Mutating a minibinder against the G domain of human DRG2

The target was the OBG-type G domain of human developmentally-regulated GTP-binding protein 2 (DRG2).

Target sequence: ARVALIGFPSVGKSTFLSLMTSTASEAASYEFTTLTCIPGVIEYKGANIQLLDLPGIIEGAAQGKGRGRQVIAVARTADVIIMMLDATKGEVQRSLLEKELESVGIRLNKHKPNIYFKPKKGGGISFNSTVTLTQCSEKLVQLILHEYKIFNAEVLFREDCSPDEFIDVIVGNRVYMPCLYVYNKIDQISMEEVDRLARKPNSVVISCGMKLNLDYLLEMLWEYLA

Starting binder sequence: SEEEEKDVKKLKKLMKKALLARESEDFRAALFVLMGSGDPKDFFKEFKKFVKDVFKEVSDEEKKEILKIMMNVMSNYPDIFAMFFKEIEEEEN

None of these binders was made or assayed, so every structure and binding effect is a prediction.

The first step was D26L, in helix 2 of the binder, where the aspartate lay against target G64 and hydrogen bonded to the backbone of target G66. Computed binding went up. The binder shifted its pose, and the leucine settled against target A62. A nonpolar contact probably suited this spot better than a carboxylate, which is costly to pull out of water. This variant became the working design.

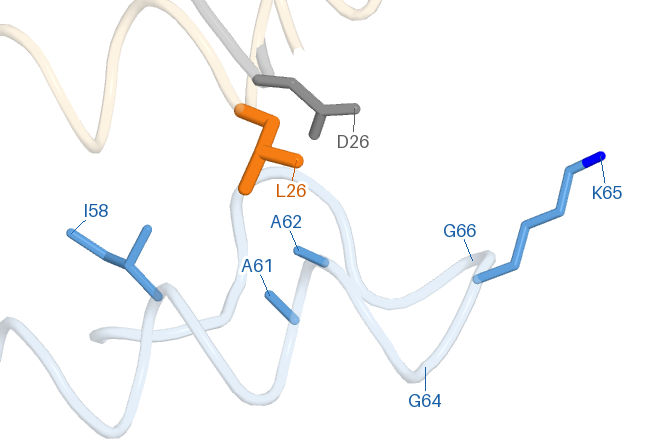
D26L, with the old side chain in gray, the new one in orange, and target residues including A62, G64 and G66 in blue. Each close-up shows one of several predicted models, with close polar atoms joined by dashes; the text follows the consensus of the predictions, so the two can differ.

Next came F32H with N76D. Binder F32, in helix 2, sat among target F8, L96, L97 and E100, while binder N76, in helix 4, made a backbone hydrogen bond to target K99. The pair was predicted to weaken binding severely and was dropped. The binder could no longer be placed reliably, so there were no new contacts to interpret. A polar histidine in a largely hydrophobic patch was a plausible cause, though the aspartate may have contributed.

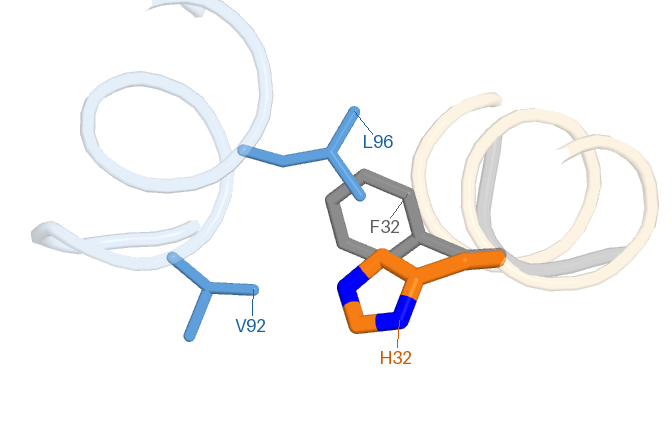
F32H near target V92 and L96, with the old binder overlaid on the new pose.

The third step combined F32L, at the same ring, with K68E, at a helix 4 lysine that had no lasting contact with the target. This variant was predicted to bind more weakly. The leucine still reached target F8, L96 and E100 but missed L97, and the glutamate stayed off the interface. Poorer filling of the patch seemed the likelier explanation, although neither mutation was tried alone.

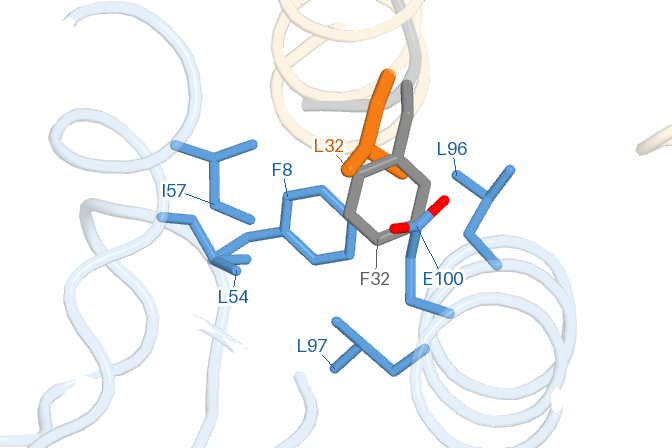
F32L among target F8, L54, I57, L96, L97 and E100.

E4Q and F32V followed. Binder E4, in helix 1, rested on target P9 and S10 and hydrogen bonded to the S10 backbone, and binder F32 occupied the patch around target F8 and L96. Computed binding hardly moved, so the working design was retained. The glutamine hydrogen bonded to target S10, and the valine touched target F8 and E100. The pose also shifted, bringing binder L26 onto target I58 and A61, which may have offset the lost ring.

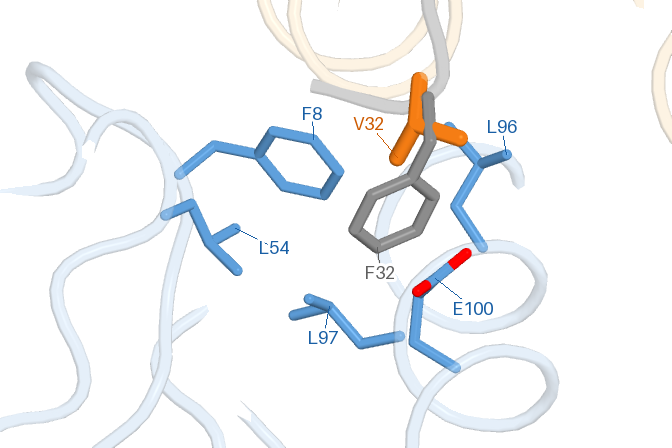
F32V, made alongside E4Q, with target F8, L54, L96, L97 and E100.

The fifth step made F32V alone, removing the ring that touched target F8, L96, L97 and E100. Computed binding went down. The valine kept those partners except L97, and gains elsewhere, including a salt bridge from binder E23 to target R69, did not compensate. In this background the larger side chain apparently filled the site better.

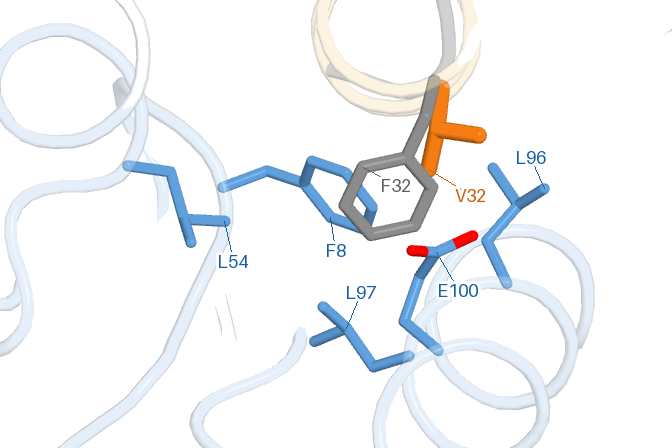
F32V on its own, with target F8, L54, L96, L97 and E100.

F32V was then paired with E25D, which shortened a helix 2 glutamate lying against target G68 and R69. Together they were predicted to diminish binding. The aspartate kept those neighbors and formed a salt bridge with target R69, but the valine reached neither target L96 nor L97. The ion pair probably could not repay the lost hydrophobic packing.

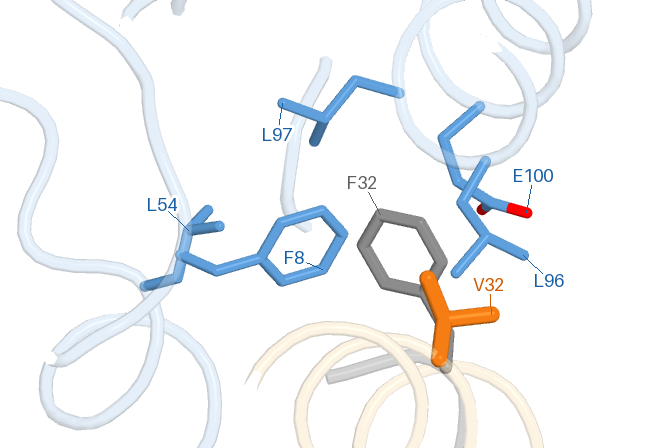
F32V, made alongside E25D, with target F8, L54, L96, L97 and E100.

The seventh step was E4D with V33Q. Binder E4 had touched target P9 and S10, and binder V33, in helix 2, had nestled against target P9, L54 and I58. Weaker binding was predicted. In a shifted pose, the aspartate formed a salt bridge with target K89 and the glutamine lay on target F8, P9 and I58. An amide was probably a poor match for those nonpolar residues, though its effect could not be separated from that of E4D.

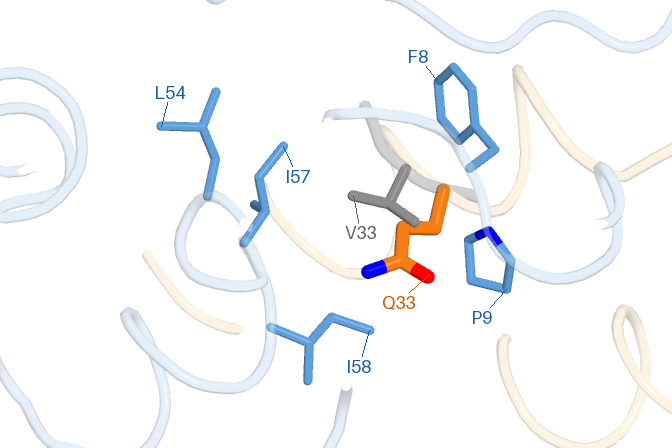
V33Q beside target F8, P9, L54, I57 and I58.

K10N and L14M both changed helix 1, where the lysine only grazed target E59 and the leucine leaned on target I58 and A62. Computed binding fell sharply. The asparagine found no stable partner, and the methionine kept target I58 but lost A62. Removing a positive charge near E59 and loosening the packing could both have hurt, but these modest changes did not fully explain so large a drop.

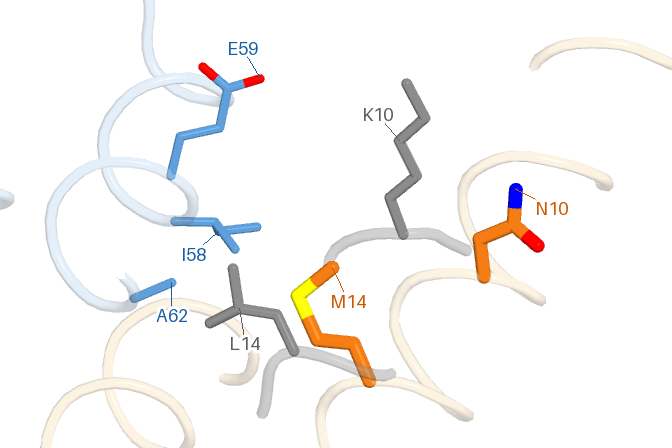
L14M and K10N with target I58, E59 and A62.

The ninth step, E4M, replaced the binder glutamate that touched target P9 and hydrogen bonded to the backbone of target S10. It was predicted to weaken binding slightly. Methionine preserved the packing on both residues without the hydrogen bond, and binder S37 also lost its backbone hydrogen bond to target K89. Those polar losses may have accounted for the small cost.

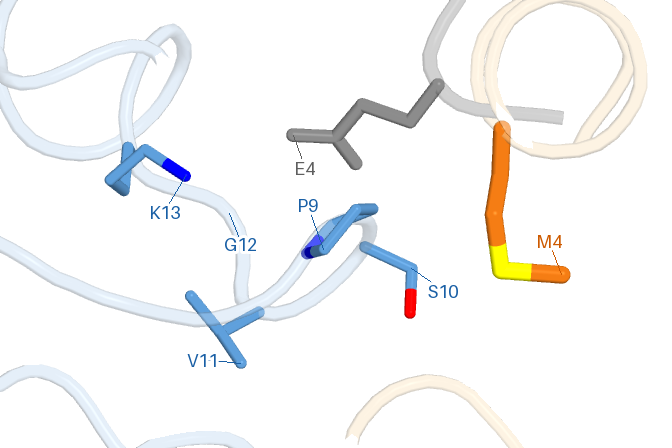
E4M next to target P9, S10, V11, G12 and K13.

M35L and Y77Q came next. Binder M35, in helix 2, and binder Y77, in a loop, both pressed against target L96. The variant was predicted to bind more weakly, leaving D26L as the working design's only mutation. Both replacements still touched L96, so the contacts offered little explanation. Glutamine may have covered that leucine less well than an aromatic ring, or the branched residue at 35 may have fitted less comfortably than methionine.

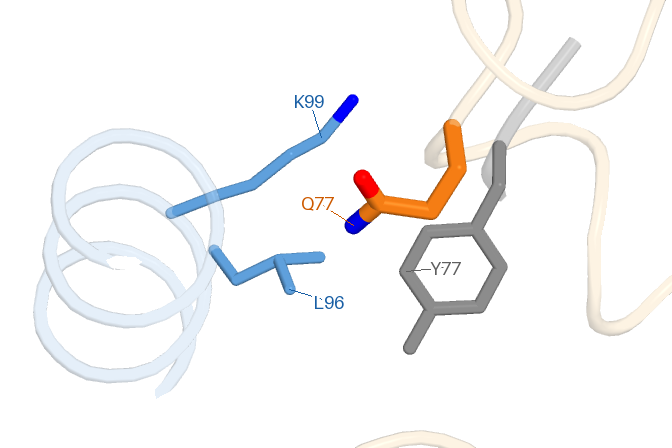
Y77Q with target L96 and K99.

The eleventh step joined A29L and F84M. Binder A29, in helix 2, touched target I58, whereas binder F84, in helix 5, had no consistent contact. The combination was predicted to boost binding, and both mutations entered the working design. The leucine spanned target I58 and G68, and the methionine reached target V92. Elsewhere, binder K10 formed a salt bridge with target E59, binder F32 met target L54, and binder I80 met target S95. Broader packing from both helices was the likely reason, with each mutation's share unknown.

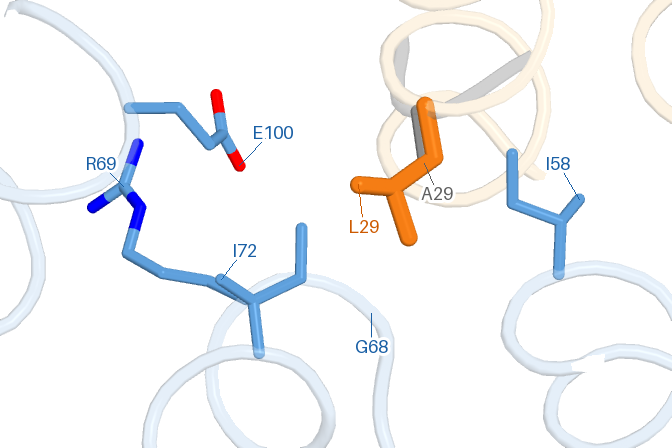
A29L among target I58, G68, R69, I72 and E100.

On that background, D7L was combined with F32V. Binder D7, in helix 1, lay against target P55, and binder F32 now touched target F8, L54, L96, L97 and E100. The new variant was predicted to bind more tightly, and both mutations were carried forward. The leucine covered target P9 as well as P55, while the valine held on to target F8, L96 and E100. Proline rings offer a nonpolar surface that should suit leucine better than aspartate. Since F32V alone had been unfavorable, D7L may have supplied the gain, but nearby binder L29 could also have made the ring less necessary.

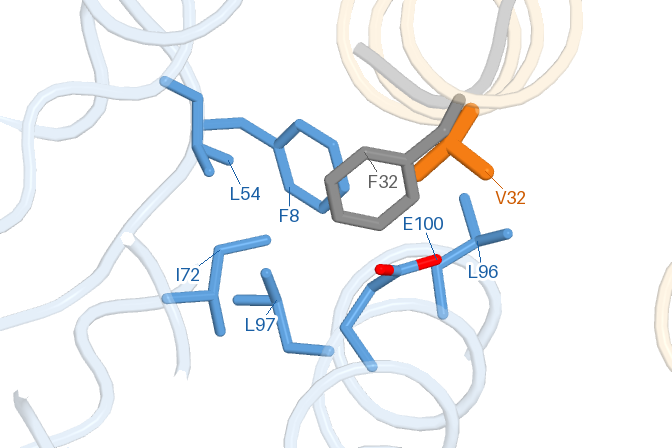
F32V, made alongside D7L, with target F8, L54, I72, L96, L97 and E100.

The thirteenth step was V33G with S75A. The valine sat against target P9, L54 and I58, and the serine, in helix 4, had no regular target partner. Computed binding dropped. Glycine only brushed target F8 and I58, the alanine remained off the interface, and binder L29 lost touch with target G68. Deleting the valine side chain probably left a gap, and glycine may also have destabilized helix 2.

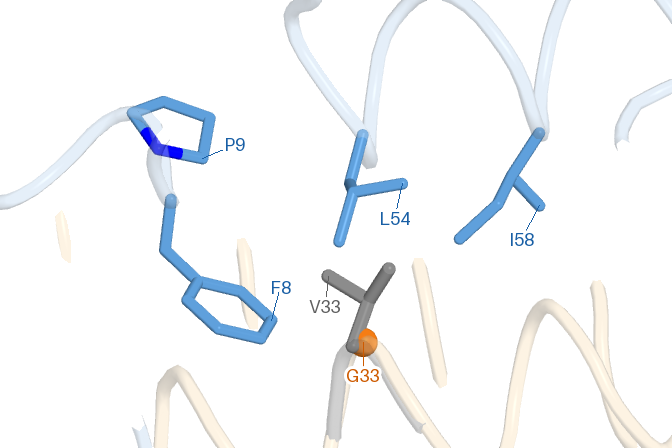
V33G with target F8, P9, L54 and I58.

V32I then enlarged the binder valine that touched target F8, L96 and E100. Predicted binding was essentially unchanged, and valine stayed. Isoleucine kept target L96 and E100 but lost F8, while binder D79 gained a salt bridge with target K99. The extra carbon seemed to be tolerated without adding useful packing.

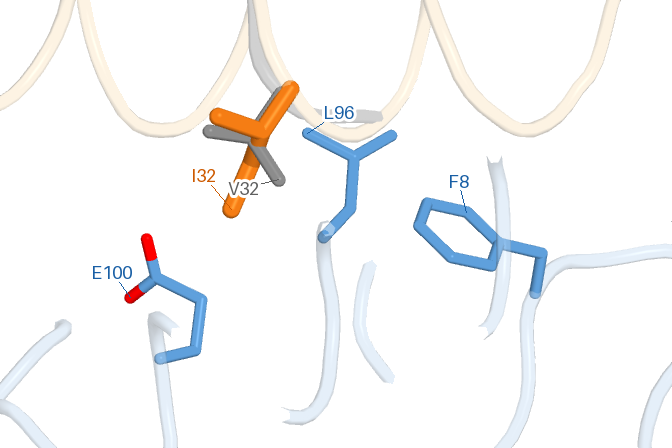
V32I with target F8, L96 and E100.

The fifteenth step paired A30T with M83Q. Binder A30, in helix 2, made only glancing contact with target I58, and binder M83, in helix 5, lay across target E91, V92 and S95. Computed binding stayed about level, and neither mutation was kept. The threonine sat more firmly on target I58, but the glutamine had no steady partner, and binder I80 and M84 lost target S95 and V92, respectively. The threonine contact and a new hydrogen bond from binder Y77 to target E100 may have balanced those losses.

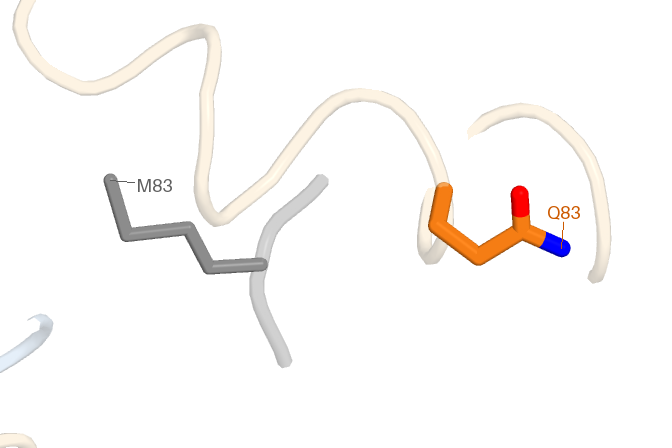
M83Q, with the old binder overlaid on the new pose and no target residue near enough to draw.

The best design overall came from the twelfth step. It carried D7L, D26L, A29L, F32V and F84M, had a confidently modelled interface, and was predicted to bind far more tightly than the starting binder.

Final binder sequence: SEEEEKLVKKLKKLMKKALLARESELFRLALVVLMGSGDPKDFFKEFKKFVKDVFKEVSDEEKKEILKIMMNVMSNYPDIFAMMFKEIEEEEN

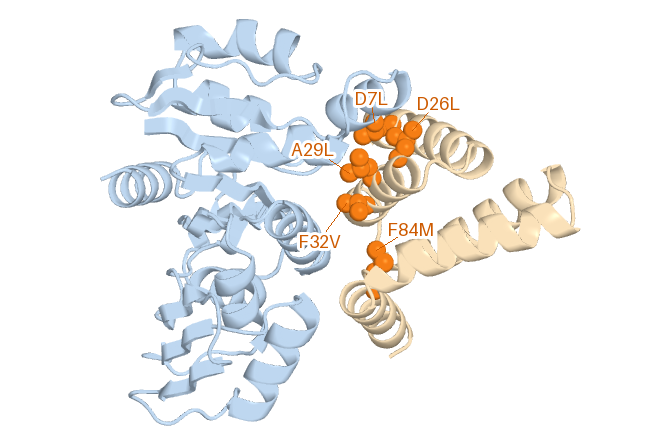
The final complex, with the target in pale blue, the binder in pale orange, and side chains that differ from the start as orange spheres.

For this target, the predictions favored a broad nonpolar face centered on binder helix 2: leucines at 26 and 29 against target A62, I58 and G68, and valine at 33 against target P9, L54 and I58. Binder position 32, facing target F8, L96 and E100, did best with hydrophobic side chains. Phenylalanine beat valine in the only direct comparison, but valine and isoleucine served about equally in the final background. On the flanks, the best design placed L7 on target P9 and P55, M35 and Y77 on target L96, and M84 on target V92, though their individual contributions were not isolated. Around the rim, binder K10, E25 and R28 formed salt bridges with target E59, R69 and E100, respectively, and glutamate was slightly preferred to methionine at binder position 4.

The predictions argued against aspartate at binder position 26. On the less direct evidence of paired mutations, they also disfavored histidine at 32, glutamine or glycine at 33, M35L with Y77Q, and K10N with L14M. A new salt bridge generally did not rescue computed binding in variants that gave up hydrophobic packing in the middle of the interface.